The target is toluene-4-monooxygenase system protein B, from Pseudomonadota.

Target sequence: MSAFPILSRFQFDCHVKVVEAEPAQDMDALAAACAYHSIGLHVADQPGKILRIRPTTDGDDAEPWPRNMTVGEAGLKHYECIDIYFTDPGAA

Starting nanobody, numbered sequentially along the chain: QVQLVESGGGLVQSGDSLRLSCTASGRRIYNYIMGWYRQAPGKRRELVADIRYGRPPNYADSVKGRFTISRDNTKDTVYLQMNSLKPEDTAVYYCNAKRRRTGTEYWGKGTQVTVSS

Structure prediction before any mutation:
């Protein structure tokens, strides 16, 4: 399975970044890949928070993809825009 | 809001195969329990099959081994492959999307499947 581009709309980043996604990555791994391009550059880290991912098109109230769901299982599309956001660990 | 549109129904002969499709719009369906139900005239609506992330598909006893449910999250679509059809399978088939825990359900308008002897 080939890697493909997605669009990272990382919380508090004023830039949308192209990030390479691989079908075998789970959502936590994808979130970390997105964070590499945002945290410490344009976005301050938030210790004690976790990152979750939701489809940008479903809006801010969208339920995030399960953390252990893979990119392939989620059915992410080429150049799909995703939101990566900070949340409390118990909020899931 | 989730909208569900079924397709693929029709008139077929006993022993034939048919594949139903249900495409969702309005929201991505990755977190929904997707299911197929059917209702023959004068009978109550019954579950045929459902599928959700993290568990094997569930089937009614009357269709096990003949029908297969599957989903393609990239297309927000769920399928029902129906093999070895019998006249008893004649019904209107409905797609259902259910949020787990909250119980919120959405239904399609249904597609007619008619199996002649």
């Amino acid at each position: 399975m080939s890697a493909f581009p997605i669009l990272s709309r990382f919380q508090f980043d004023c830039h949308v970044k192209v990030v390479e996604a691989e079908p075998a990555q789970d959502m936590d791994a994808l979130a970390a890949a997105c964070a590499y391009h945002s945290i410490g550059l344009h976005v301050a880290d938030q210790p004690g928070k976790i990152l979750r991912i939701r489809p940008t098109t479903d809006g801010d109230d969208a339920e995030p993809w399960p953390r252990n769901m893979t990119v392939g299982e989620a059915g992410l599309k080429h150049y799909e825009c995703i939101d990566i956001y900070f949340t409390d660990p118990g909020a899931a | 809001q989730v909208q569900l549109v079924e397709s693929g129904g029709g008139l077929v002969q006993s022993g034939d195969s048919l594949r139903l499709s249900c495409t969702a719009s309005g929201r991505r369906i990755y977190n929904y329990i997707m299911g197929w139900y059917r209702q023959a005239p004068g009978k109550r609506r019954e579950l045929v099959a459902d599928i959700r992330y993290g568990r094997p598909p569930n089937y009614a006893d009357s269709v096990k081994g003949r029908f297969t449910i599957s989903r393609d999250n990239t297309k927000d679509t769920v399928y029902l492959q129906m093999n070895s059809l019998k006249p008893e399978d004649t019904a209107v088939y409905y797609c259902n999307a259910k949020r787990r825990r909250t119980g919120t359900e959405y239904w399609g308008k249904g597609t007619q499947v008619t199996v002649s002897s």

All structures and effects on binding described here are computed estimates, and none has been tested by experiment.

## Round 1: Y30D

Adding Y30D to the binder should make binding much weaker. In CDR1, Tyr30 rests against the target's Pro55 and Trp65 and hydrogen-bonds to the backbone of Glu63. With aspartate there, the complex cannot be modelled reliably. A plausible reason is that a negative charge suits neither these nonpolar rings nor the acidic surface around them.

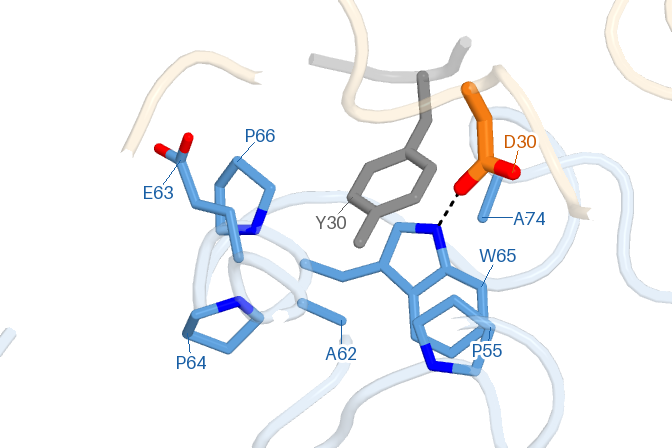
Y30D near the target's Pro55, Glu63 and Trp65, with the old side chain gray, the new one orange and target residues blue. Each close-up shows one of several predicted models, with close polar atoms joined by dashes; a bond that most other predictions lack is treated as absent in the text.

## Round 2: Y53A

In the Y53A variant, predicted recognition of the target is far poorer. Tyr53, in CDR2, lies against the target's Pro66 and Met69, whereas the alanine variant has no dependable placement. A methyl group is probably too small to cover this hydrophobic patch.

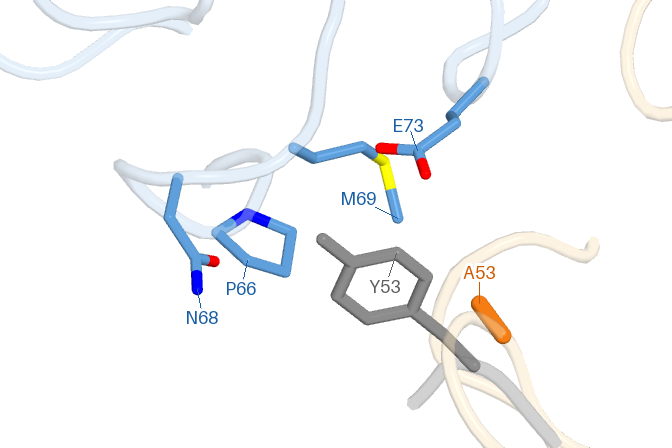
Y53A, laid onto the earlier pose, beside the target's Pro66, Asn68 and Met69.

## Round 3: R27H, R28Y and Y30L

Introduce R27H, R28Y and Y30L, and the prediction is a steep decline in binding. Arg27 ordinarily leans on the target's Asp58 and forms a salt bridge with Asp61. Arg28 pairs with Glu80, touches Pro55, and hydrogen-bonds to Asp58 through its own backbone and to the backbone of Gly75. The variant's position is uncertain. Giving up both positive charges is likely costly, but their share cannot be separated from that of replacing Tyr30.

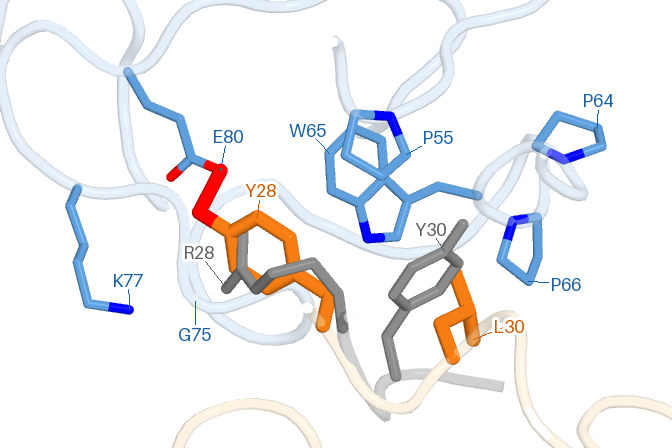
R28Y and Y30L among the target's Pro55, Trp65, Lys77 and Glu80.

## Round 4: R27S

The model says R27S weakens the interface with the target, and it finds no trustworthy arrangement for the pair. Serine is short and neutral, so it cannot reproduce the arginine's salt bridge with the target's Asp61. This suggests that the charge or reach of Arg27 matters in its own right.

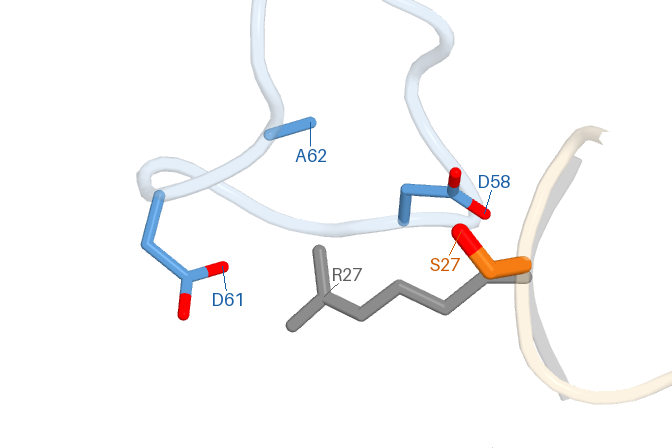
R27S, laid onto the earlier pose, near the target's Asp58 and Asp61.

## Round 5: N31S

Adding N31S should leave binding about the same. Asn31, in CDR1, only grazes the target's Glu63, Pro64 and Pro66, while serine sits against Glu63 and hydrogen-bonds to it. The new bond brings no evident benefit, perhaps because it merely replaces one with water. The starting design remains the running best.

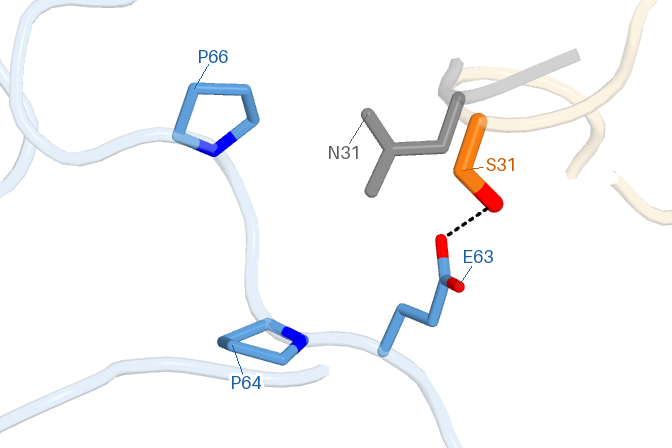
N31S beside the target's Glu63, Pro64 and Pro66.

## Round 6: N31A and Y53F

In the variant with N31A and Y53F, computed recognition of the target is intact. Ala31 touches the target's Glu63, and Phe53 keeps the contacts with Pro66 and Met69 while adding Asn68. Together with round 2, this suggests that position 53 needs its ring more than its hydroxyl. With no clear gain, neither edit is kept.

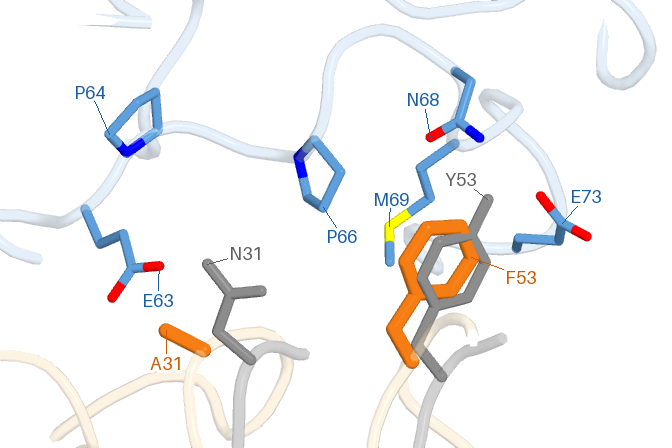
Y53F and N31A with the target's Glu63, Pro66, Asn68 and Met69.

## Round 7: R101L

Introduce R101L, and what you get is a predicted improvement in binding. Arg101, in CDR3, has no persistent contact with the target. Leu101 settles against the target's Glu63 and hydrogen-bonds to it through its own backbone. The shorter, nonpolar side chain may let the loop approach more closely, so even an acidic surface need not favor arginine everywhere. This variant becomes the running best.

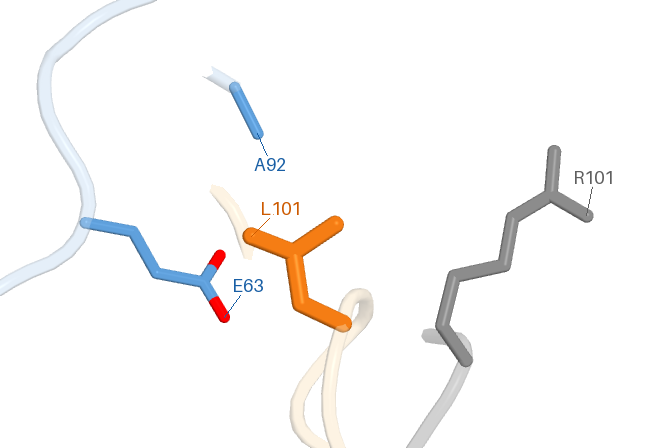
R101L near the target's Glu63 and Ala92, with the old binder laid onto the new pose.

## Round 8: Y30K, Y53R and R99Y

The model says Y30K, Y53R and R99Y together severely weaken the interface, leaving the binding geometry unresolved. In the running best, both tyrosines cover nonpolar target residues, and Tyr53 also hydrogen-bonds to Asn68. Arg99, in CDR3, forms a salt bridge with the target's Glu63 and a hydrogen bond to the backbone of Asp61. The edits put charges on hydrophobic patches and remove one from an acidic loop, and any of these changes could be responsible.

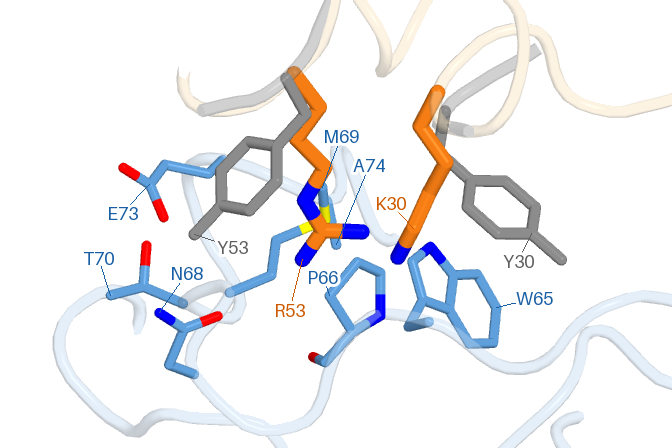
Y30K and Y53R, laid onto the earlier pose, near the target's Trp65, Pro66 and Met69.

## Round 9: G26S

Adding G26S should make binding far weaker. Gly26, in CDR1, merely brushes the target's Asp58, yet the serine variant cannot be positioned with any certainty. Contacts do not explain this. Glycine may allow a backbone conformation that positions the neighboring Arg27 and Arg28.

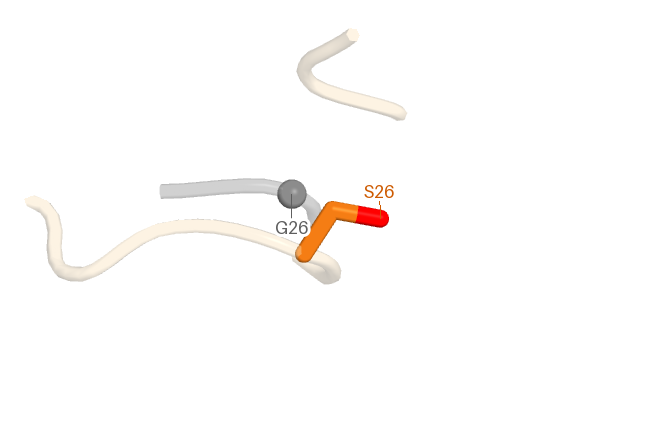
G26S, with no target residue close enough to be drawn.

## Round 10: R99H

In the R99H variant, modelled recognition of the target is much poorer, and no reliable complex emerges. Histidine is shorter than arginine and mostly uncharged at neutral pH. It probably cannot maintain the links from position 99 to the target's Glu63 and the backbone of Asp61.

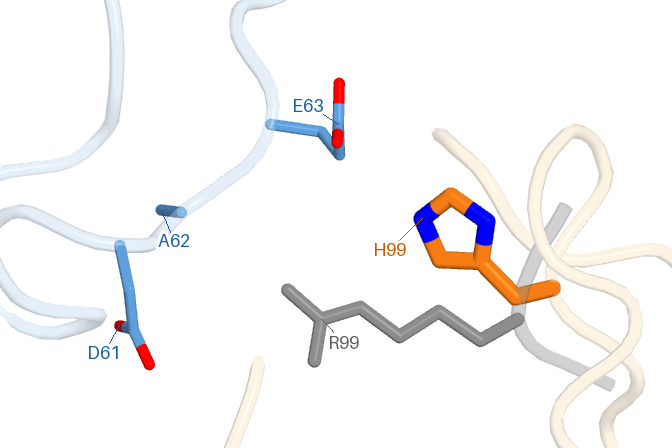
R99H beside the target's Asp61, Ala62 and Glu63.

## Round 11: R28Y and L101I

Introduce R28Y and L101I, and a sharp decline in binding is expected. The variant's contacts are uncertain, but tyrosine cannot replace the salt bridge from Arg28 to the target's Glu80. Isoleucine, which branches close to the backbone, might also disturb the fit of residue 101 against Glu63. Neither explanation is tested alone.

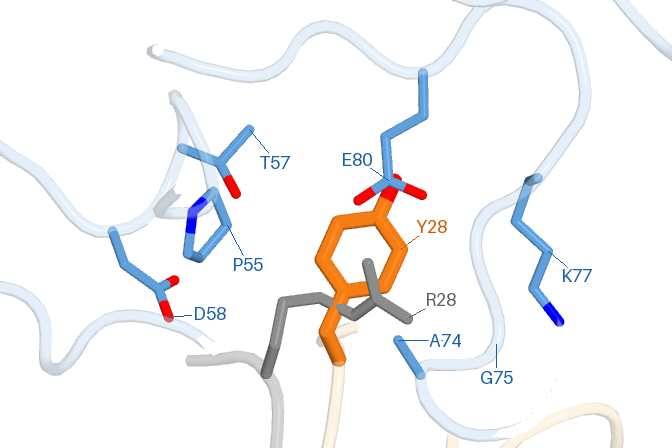
R28Y near the target's Pro55, Asp58, Gly75, Lys77 and Glu80.

## Round 12: R27K and R28G

The model says R27K and R28G greatly weaken the interface, with no settled orientation for the binder. Lysine preserves the charge facing the target's Asp61, whereas glycine removes the whole side chain that reaches Glu80. Every variant lacking Arg28 fares badly, which points to its importance, although each carries other edits too.

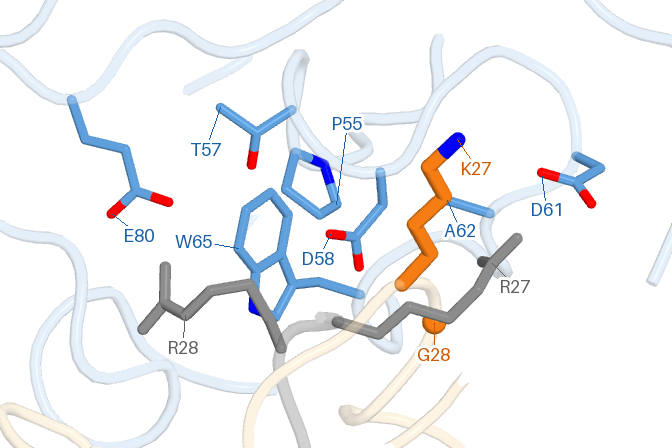
R28G and R27K, laid onto the earlier pose, near the target's Asp58, Asp61 and Glu80.

## Round 13: Y30A and Y53F

Adding Y30A and Y53F should make binding much tighter. Ala30 gives up the tyrosine's contacts with the target's Pro55, Trp65 and Glu63, and sits against Met69 and Ala74 instead. Phe53 loses the hydrogen bond to Asn68 but lies against that residue, Pro66 and Met69.

The binder's Asn31 now touches the target's Trp65 and trades its hydrogen bond to Glu63 for one to the backbone of Pro64. Arg99 comes to rest on Glu63, while the framework residue Thr74 leaves the target's Gly75. A small, nonpolar residue 30 may let CDR1 seat more snugly, which would mean that round 1 reflects aspartate's charge more than the missing ring. Y53F brings no gain alongside N31A in round 6, hinting that Y30A matters here, but neither is isolated. Both enter the running best.

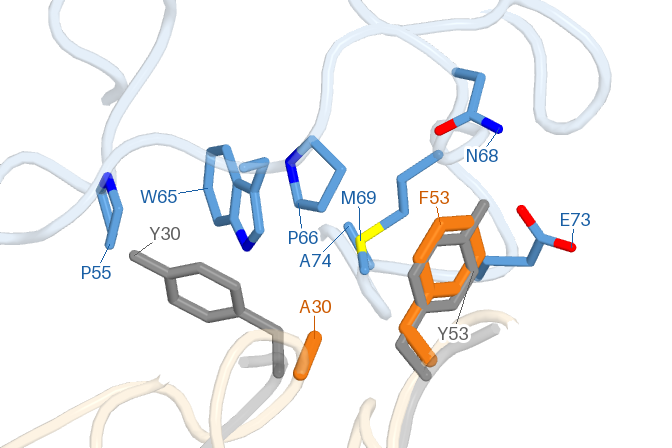
Y30A and Y53F among the target's Trp65, Pro66, Asn68, Met69 and Ala74.

## Round 14: R100T

In the R100T variant, predicted recognition of the target is poorer. Thr100, in CDR3, keeps the arginine's backbone hydrogen bond to the target's Glu63 and adds one from its side chain. Arg27 gains a bond to the backbone of Asp58, but the binder's Thr102 loses its bonds to Glu63. The contacts give no simple explanation, and the cost may lie in removing a positive charge near an acidic surface.

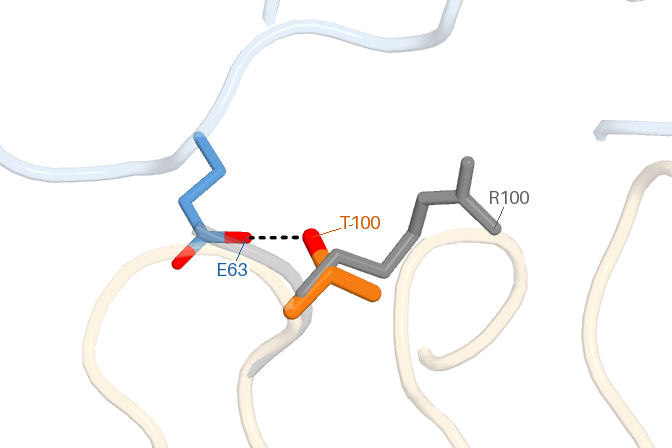
R100T beside the target's Glu63.

## Round 15: R99K and R100T

Introduce R99K and R100T, and the computed result is a decline in binding. Lys99 reproduces what Arg99 does in the running best: it forms a salt bridge with the target's Asp61, hydrogen-bonds to that residue's backbone and touches Glu63. Thr100 bonds to Glu63 as before, and the binder's Arg27 and Thr74 gain hydrogen bonds to Asp58 and Lys77, respectively. Thr102 keeps its bonds this time, so the loss of Arg100 itself is the likelier common cause.

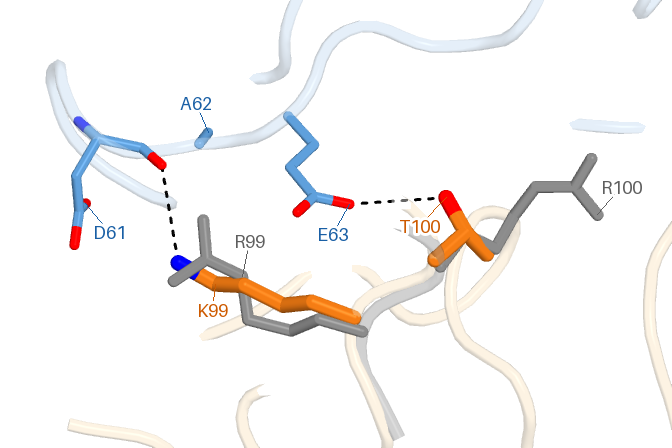
R99K and R100T near the target's Asp61, Ala62 and Glu63.

## Round 16: K98E, R99K and R100T

The model says K98E, R99K and R100T weaken the interface with the target. Residue 98, in CDR3, makes no lasting contact as either lysine or glutamate. Lys99 touches the target's Glu63 but loses its hold on Asp61. Thr100 again bonds to Glu63, while Thr102 loses its side-chain bond there, and Asn31 leaves Pro66 and gains a bond to the Glu63 backbone. A less positive CDR3 may be less attracted to this acidic loop, though the other two edits already fare worse without K98E.

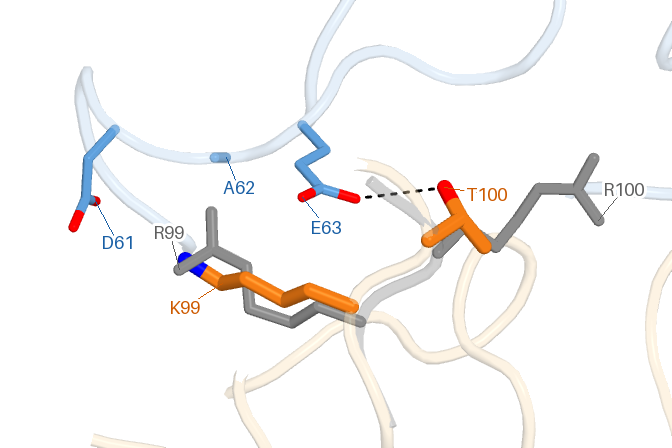
R99K and R100T, from the variant also carrying K98E, with the target's Asp61 and Glu63.

## Round 17: R99K

Adding R99K alone should make little difference to binding. Lysine retains the arginine's contacts with the target's Asp61 and Glu63, so either long, positive side chain appears to serve. This supports R100T as the source of the decline in round 15. The running best is unchanged.

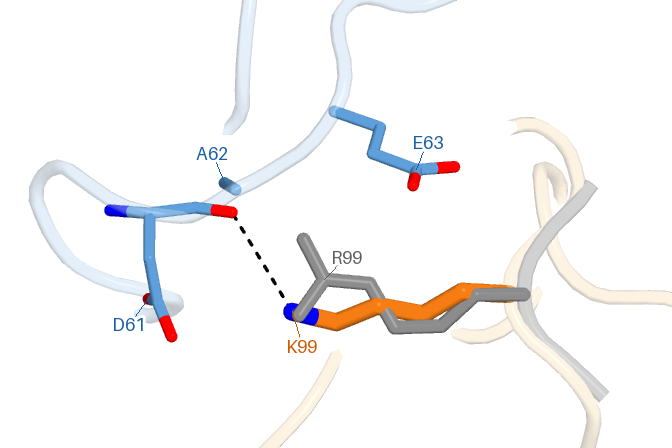
R99K beside the target's Asp61, Ala62 and Glu63.

## Round 18: Y32L, P57I and R99K

In the variant with Y32L, P57I and R99K, modelled recognition of the target is better. The binder's positions 32, in CDR1, and 57, in CDR2, have no steady contact before or after, and Lys99 preserves the arginine's interactions. Elsewhere, Arg27 gains a salt bridge with the target's Asp58, and Arg100 bonds to the backbone of Pro64. Asn31 shifts its hydrogen bond from the backbone of Pro64 to that of Glu63 and leaves Pro66. Since R99K alone is neutral, Y32L or P57I may help indirectly by adjusting the loops, but their roles are not separated. All three edits are kept.

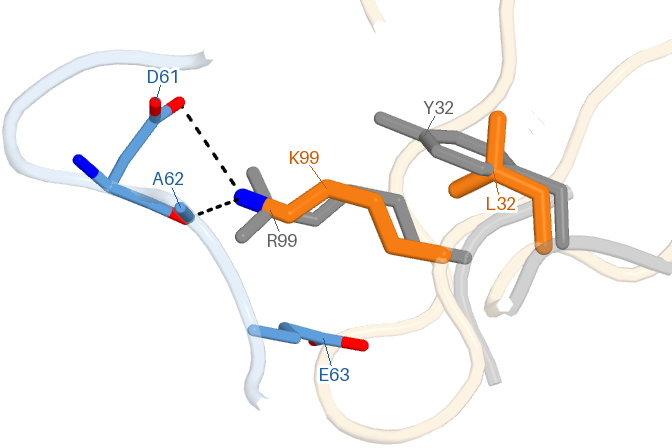
R99K and Y32L, with the target's Asp61, Ala62 and Glu63.

## The resulting design

The best design overall carries Y30A, Y32L, Y53F, P57I, R99K and R101L. Its interface is modelled with confidence, and its predicted binding is far better than that of the starting design.

Final sequence: QVQLVESGGGLVQSGDSLRLSCTASGRRIANLIMGWYRQAPGKRRELVADIRFGRPINYADSVKGRFTISRDNTKDTVYLQMNSLKPEDTAVYYCNAKKRLTGTEYWGKGTQVTVSS

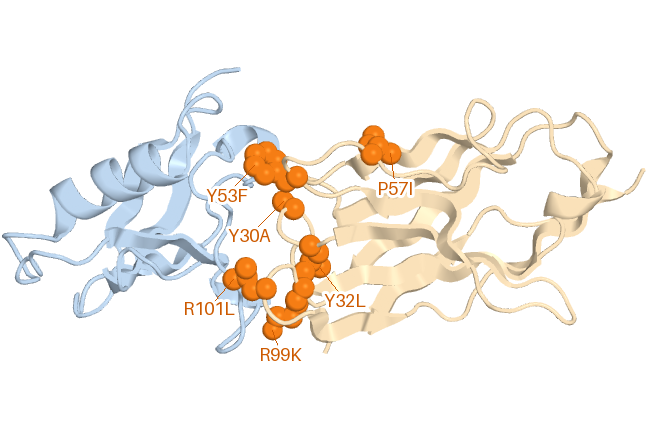
The whole final complex, with the target pale blue, the binder pale orange and the side chains that differ from the start as orange spheres.

The predictions favor long, positive side chains facing the target's acidic residues: Arg27 at Asp58 and Asp61, Arg28 at Glu80, and arginine or lysine at position 99 for Asp61. The target's Glu63 anchors CDR3 through hydrogen bonds to the backbone of binder residues 100 to 102 and the side chain of Thr102. Arginine is preferred to threonine at 100, and leucine to arginine at 101. Although Arg28 and Arg100 lie near the target's positive Lys77 and Arg52, no replacement tried improves on them.

On the nonpolar patch, the predictions favor an aromatic ring at binder position 53, against the target's Pro66 and Met69, together with a small alanine at 30, against Met69 and Ala74. Position 31 appears tolerant of small residues, and the framework's Asn73 keeps its bond to the backbone of the target's Glu73. The changes to avoid are aspartate at 30, alanine at 53, serine in place of Gly26, and loss of the positive charges that meet the acidic surface.